# Antibody mutations at the surface of an archaeal ferredoxin

The target was an archaeal 4Fe-4S ferredoxin, or possibly one domain of it. The site spanned several strands and their neighbouring loops, mixing charged and hydrophobic side chains. All structures and outcomes here were computed, not measured.

Target: MELMSTNAKGKNIKGKKLLLYGSCLDENPQYLGGFEDYTKLSFCPEKEHINMAFYKLIAMMSVAEELVVITTDGSPHCVQMHYIAEDVLKYSERKFPLRHFVVQNGKMVEVSAEDVKLSRYLSKIKKLRGST

Starting antibody Fv: VH: QVQLVQSGAEVKKPGASVKVSCKASGYTFTDYTIHWVRQAPGQGLEWMGWIFYSNDLTNYTQMFQGRVTMTRDTSISTAYMEVSRLRSDDTAVYYCARENKDSISSYAMDVWGKGTTVTVSS VL: QSALTQPPSASGSPGQSVTISCTGTSSNIGRGGSVSWYQQHPGKAPKLMIYEVSKRPSGVPDRFSGSKSGNTASLTVSGLQAEDEADYYCSSRASGNTLVFGGGTKLTVL

Predicted structure:
């Protein structure tokens, strides 16, 4: 179901586990396997403003149990979905489990909140390349 | 080799607190949620709660809400579980366990500590 | 009271198959909760035998298998051996980001 057309406090959200994914993954539904008991919410950052997703998710996470975010790695638009999910956790009244996954070279890879944070700081990435 | 090493046995009086440590080795500590499970003598396994891998978020079973605190020190790869206001029925073996990363959201625990015996007697 | 119901005991002869049941509710197994099975020998920590209903961790023999139908999960131990004598616990994820265990089944090899 699409994030922006979904009732934020409806029966598909309240008390549920939520999977937010980049709509480019609609062509590769195998990466959503293992989330059968999640409400799957698609979002396209190229078609919808990321701030609208933020407001929607704030409302959803007031009544949902957890959030998982899955995107295609290397997409400059989709990486923002991970950033706004961290902001949703930061500004939410309730804290909830938040997990991040990216699809890289046909494989799903879990990344940490610290990995998401690091990706915003080019100078820190430069230091890591220099120390290896 | 992946392992969880727990602190030694404890004997406490009713009303006291106990803090059990769980030191991880052989893997990246901050990639895995740690669960705590206890087992009273001759009884089954009882889930107490978890501490989340990325941000120290905790969740406890309702029975322990207000009496248990789960924390961690990521600089030394160690998780802690503290139970306050101990009662005689808190006598149990307390296990820490690592959540299986190969299983998405299952809460399966693939690596366990050997357990810490806590005895509460007057 | 355990949230998941297991028979308190089960038995079989060497080489036979034994099935242990684990019955839950709509708030755990019935909500699509992932089921795991643990083996525990006396004085030892539990060992993960099955996760995600039917998957085996590396190093667990394929004579251990799991399945689920409705609110009931099952662990089957085929080709029963003496070392399989242990307590077996099922677990399921439950609402509120919690986990519940079954009461345990003592498996005896005759």

Antibody residues carry H: or L: for the heavy or light chain and are numbered sequentially along each; target residues have no prefix. Each round mutated the template, the best design so far.

## Round 1: H:D102E and H:I104P

With H:D102E and H:I104P in place, the target was predicted to be engaged better than by the starting design. In CDR-H3, isoleucine had packed against F35 and F101; proline lay against R99 instead, and H:E99 gained a salt bridge to that arginine. Position H:102 made no steady contact either way. Proline may have stiffened the loop favorably, but the mutations were not separated. Both entered the template.

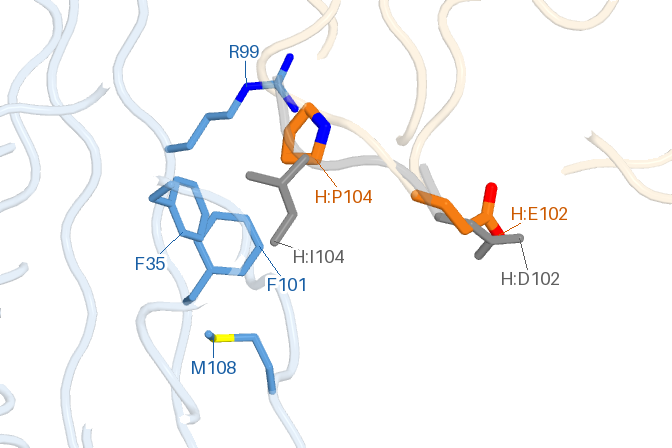
H:I104P and H:D102E near F35, R99 and F101, with old side chains gray, new ones orange and target residues blue. Throughout, dashed lines are the polar contacts of just the one model drawn; some don't hold up in repeat predictions, and the text doesn't count them.

## Round 2: L:S95T

The L:S95T variant was expected to bind about as well as the template. Both residues only grazed E65 from CDR-L3, so the added methyl group apparently had little to act on. The template stayed unchanged.

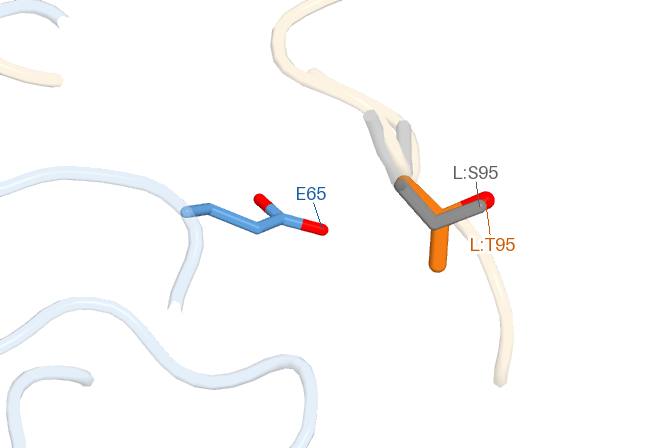
L:S95T beside E65.

## Round 3: H:S54H and H:P104I

Carrying H:S54H and H:P104I, the antibody was predicted to attach less firmly. In CDR-H2, histidine packed against A113, which serine had only brushed. Isoleucine regained F35 and F101 and formed a backbone hydrogen bond to R99. These added contacts did not explain the decline, and neither mutation was kept.

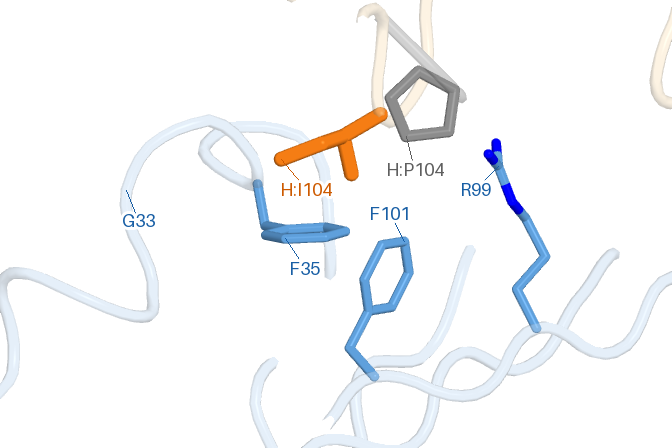
H:P104I near F35, R99 and F101.

## Round 4: H:S54N and L:G96S

Judged against the template, the modelled hold of the H:S54N and L:G96S variant was looser. Asparagine added hydrogen bonds to the backbone of L98 and A113, while L:S96 preserved glycine's backbone bond to E65. The cost may have lain in loop geometry, since glycine adopts conformations that other residues resist. The pair was dropped.

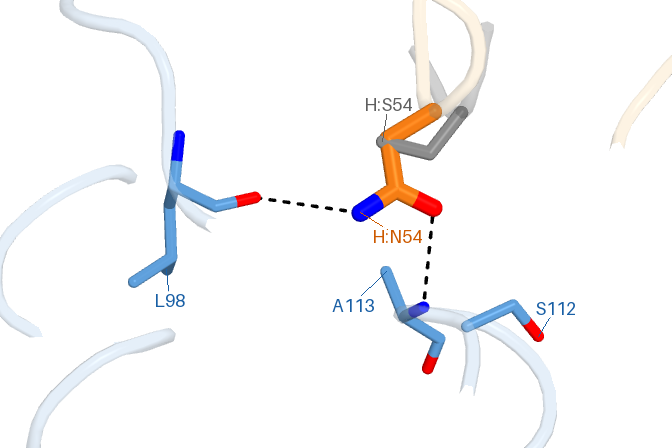
H:S54N near L98, S112 and A113.

## Round 5: H:Y53F and L:G33S

With H:Y53F and L:G33S, predicted engagement improved. Phenylalanine kept tyrosine's packing on R99 but lost its hydrogen bond to E110, which gained a salt bridge from H:K101. Removing the hydroxyl may have freed the carboxylate for a charged partner. In CDR-L1, L:S33 skimmed D37 as glycine had, though its contribution could not be excluded. Both were carried forward.

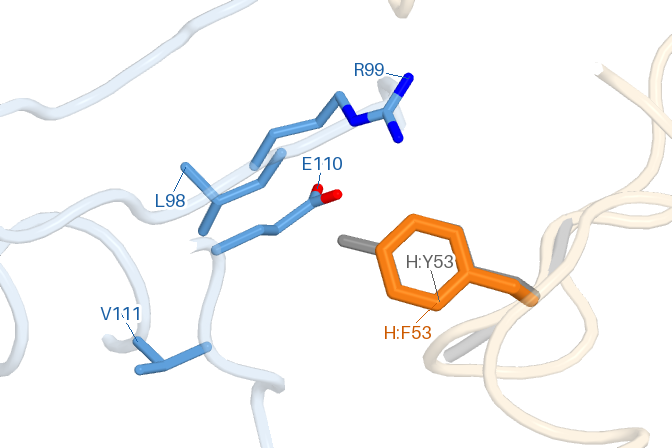
H:Y53F near R99 and E110.

## Round 6: H:F53S and H:P104E

The H:F53S and H:P104E variant was expected to bind far more weakly, and no reliable complex emerged. Serine removed the ring lying on R99, while glutamate introduced a charge where proline now packed against F101. Either could have disrupted the interface, and the template stood.

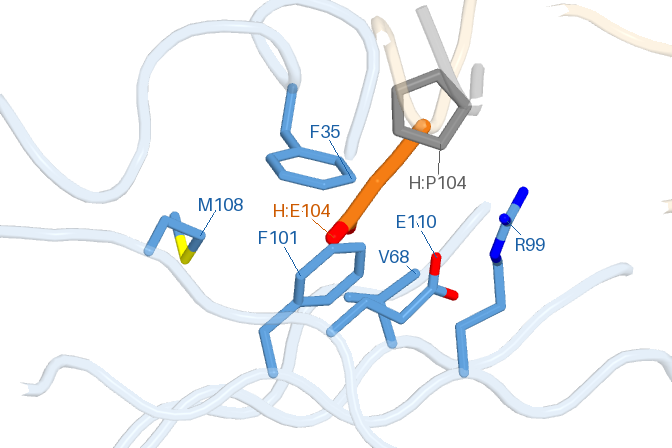
H:P104E, overlaid on the template's pose, near F35, R99 and F101.

## Round 7: H:W50Y and L:G96P

Carrying H:W50Y and L:G96P, the antibody attached less firmly in the model. Tyrosine scarcely reached P97, which tryptophan had packed against in CDR-H2. Proline, which lacks an amide hydrogen, lost glycine's backbone bond to E65, and a new bond from L:S95 to E65 apparently did not compensate. Both were discarded.

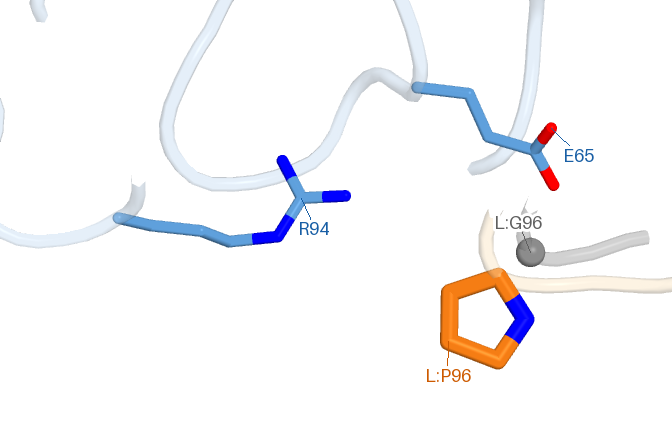
L:G96P near E65 and R94.

## Round 8: L:R31Q

The predicted hold of the L:R31Q variant was firmer than the template's. Arginine in CDR-L1 had formed a salt bridge with E65, whereas glutamine merely brushed D37. The contacts did not explain the gain, although exposed salt bridges can contribute little once the cost of shedding water is paid. L:R31Q joined the template.

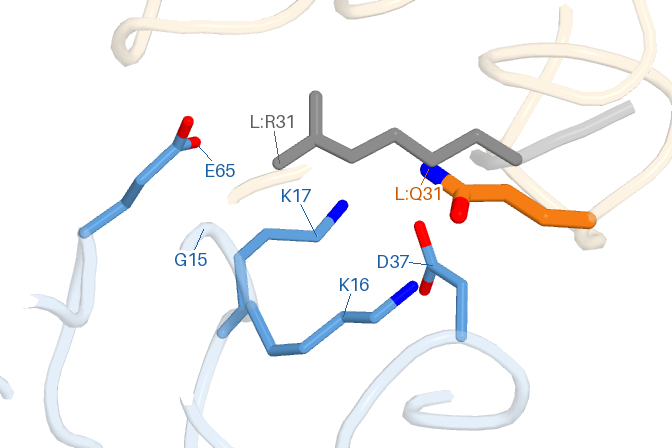
L:R31Q near K17, D37 and E65.

## Round 9: H:W50D and H:F52T

With H:W50D and H:F52T, predicted engagement was far worse, and the antibody found no dependable pose. Both rings had packed on P97, with H:F52 also covering L98 and R99. Small polar replacements probably left this stretch poorly covered. The pair was rejected.

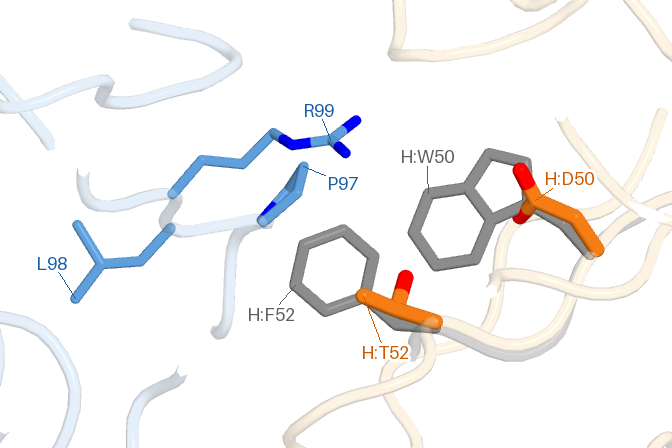
H:F52T and H:W50D, overlaid on the template's pose, near P97, L98 and R99.

## Round 10: H:F53H and H:P104I

The H:F53H and H:P104I variant was expected to bind much more weakly. Histidine traded phenylalanine's packing on R99, E110 and S112 for a hydrogen bond to E110. Isoleucine again reached F35 and bonded through its backbone to R99, but the H:E99 salt bridge to R99 disappeared. Lost packing and lost charge pairing were both plausible causes. Neither mutation was retained.

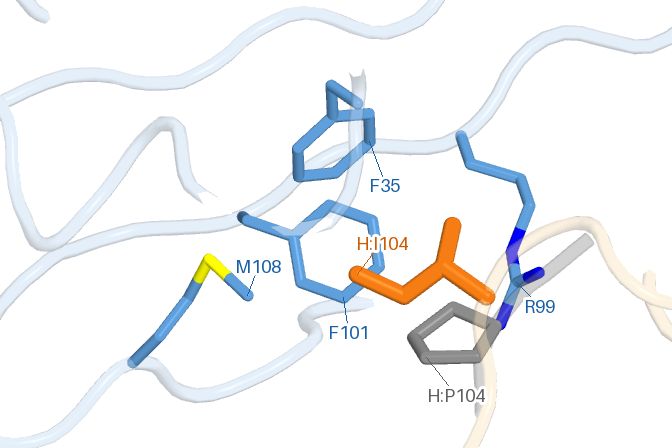
H:P104I near F35, R99 and F101.

## Round 11: H:F52Y

Carrying H:F52Y, the antibody was predicted to attach far less firmly. Tyrosine kept P97 and hydrogen-bonded to the L98 backbone, but gave up packing on L98 and R99. Neighbouring H:F53 also lost E110 and S112. Accommodating one hydroxyl had apparently displaced both rings, so phenylalanine remained.

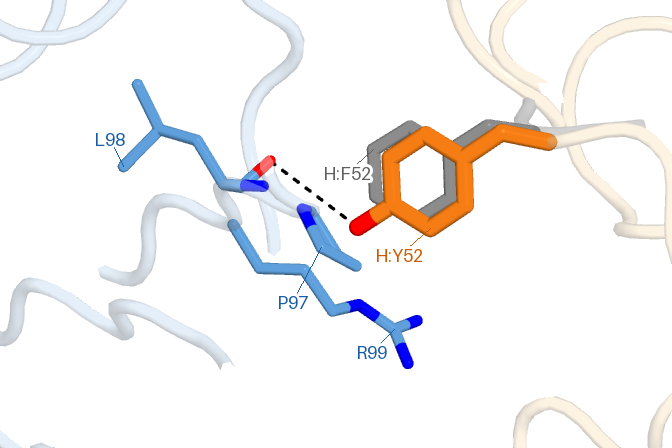
H:F52Y near P97, L98 and R99.

## Round 12: H:P104Y and L:R93S

Against the template, the computed hold of the H:P104Y and L:R93S variant was far looser, with no trustworthy pose. Tyrosine may have crowded the space beside F101. In CDR-L3, serine removed an arginine that, despite lying near the positive K17, had formed a salt bridge with E66 and a hydrogen bond with Y38. The effects were inseparable, and both mutations were dropped.

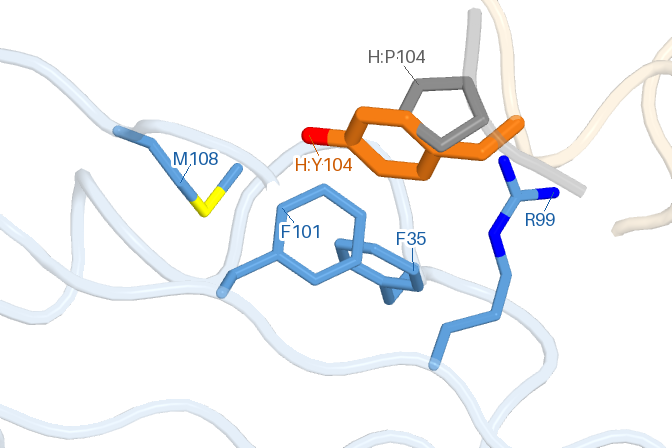
H:P104Y, overlaid on the template's pose, near F35, R99 and F101.

## Round 13: L:G96R

With L:G96R in place, predicted engagement was worse. The backbone bond to E65 survived, but arginine gained no salt bridge there. Together with the serine and proline variants, this suggested that the loop needed glycine's conformational freedom. Glycine stayed.

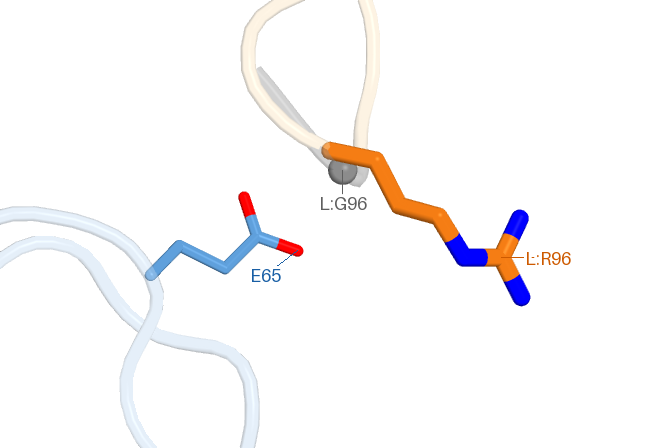
L:G96R beside E65.

## Round 14: H:W50L and L:G32H

The H:W50L and L:G32H variant was expected to bind more weakly. Leucine lost steady contact with P97. In CDR-L1, where glycine had grazed E36 and D37, histidine packed against and hydrogen-bonded to K17, while L:S33 gained a backbone bond to D37. The contacts did not reveal which mutation was costly, and neither was adopted.

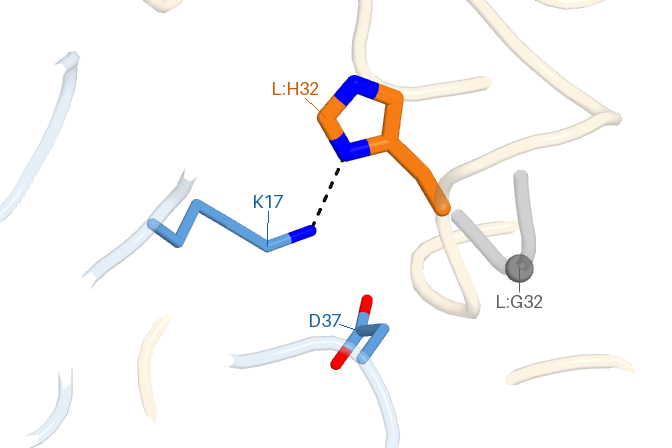
L:G32H near K17 and D37, with the template overlaid on the variant's pose.

## Round 15: H:F53P and H:S54Y

Carrying H:F53P and H:S54Y, the antibody was predicted to attach much less firmly, and no convincing complex formed. Proline removed the aromatic packing on R99, E110 and S112, while tyrosine added bulk near L98 and A113. Either may have distorted CDR-H2, and the template was kept.

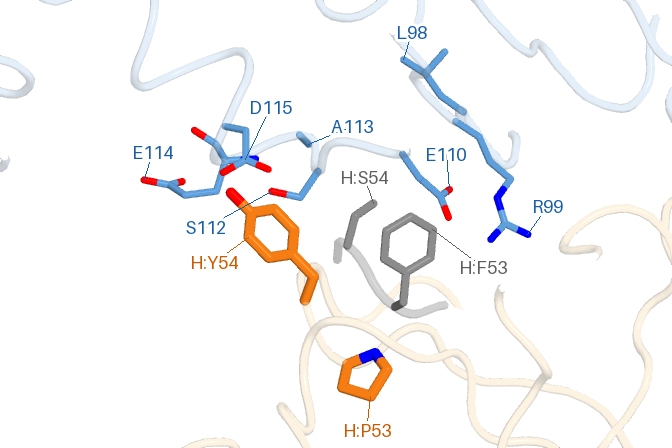
H:F53P and H:S54Y, overlaid on the template's pose, near R99, E110 and A113.

## Round 16: H:W50I

The modelled hold of the H:W50I variant was about equal to the template's. Isoleucine made no steady target contact, and the interface rearranged. H:F52 left L98, H:F53 exchanged R99 for V111, and H:S54 formed a backbone bond with A113. H:K101 moved away from the like-charged R99, while H:E99 approached the like-charged E110. Gains and losses apparently balanced, suggesting that tryptophan's contact with P97 was dispensable. The template did not change.

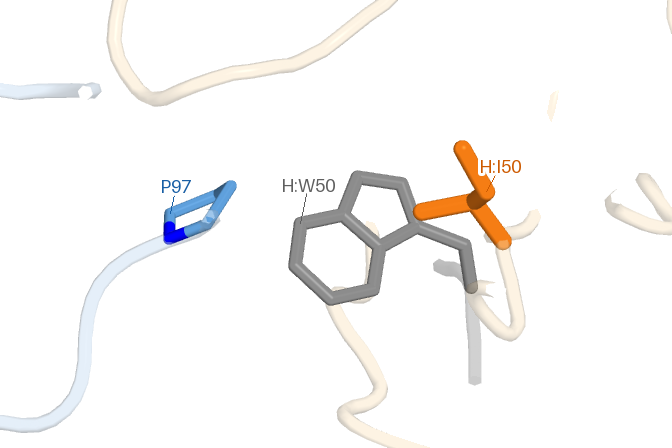
H:W50I near P97.

## The resulting design

The best design combined H:Y53F, H:D102E, H:I104P, L:R31Q and L:G33S. Its interface was modelled with confidence, and its predicted binding far exceeded that of the starting antibody.

Final sequence: VH: QVQLVQSGAEVKKPGASVKVSCKASGYTFTDYTIHWVRQAPGQGLEWMGWIFFSNDLTNYTQMFQGRVTMTRDTSISTAYMEVSRLRSDDTAVYYCARENKESPSSYAMDVWGKGTTVTVSS VL: QSALTQPPSASGSPGQSVTISCTGTSSNIGQGSSVSWYQQHPGKAPKLMIYEVSKRPSGVPDRFSGSKSGNTASLTVSGLQAEDEADYYCSSRASGNTLVFGGGTKLTVL

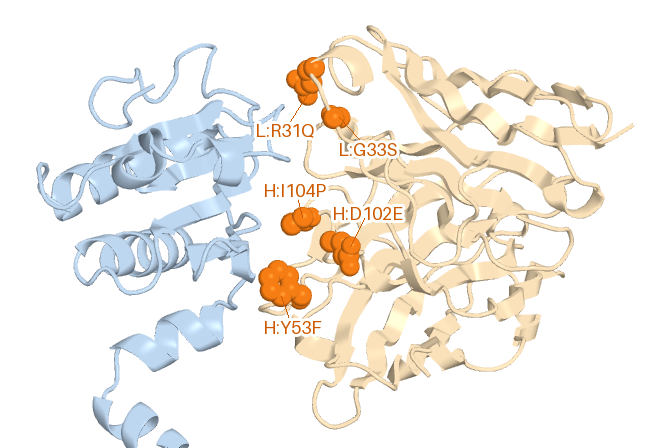
The final complex, with the target pale blue, the antibody pale orange and side chains differing from the start as orange spheres.

## What the predictions favored

The predictions favored nonpolar packing along target residues F96 to R99 and across to E110 and S112, supplied by H:F52, H:F53 and H:L57. The clearest preference was for phenylalanine over tyrosine at H:52. Position H:50 accepted tryptophan or isoleucine, while compact residues, H:P104 and H:S105, met F101 and Y38.

Around this packing, the favored design paired H:E99 with R99, H:K101 with E110 and L:R93 with E66. E65 was served by backbone-mediated hydrogen bonds involving L:G96 and L:N97, and neutral glutamine was preferred to arginine at L:31.

The predictions argued against replacing L:G96 or trading aromatic packing for a hydrogen bond. Enlarging H:S54, replacing H:P104 and removing H:F53 or L:R93 also accompanied poorer predicted binding, although these were tested only in pairs of mutations.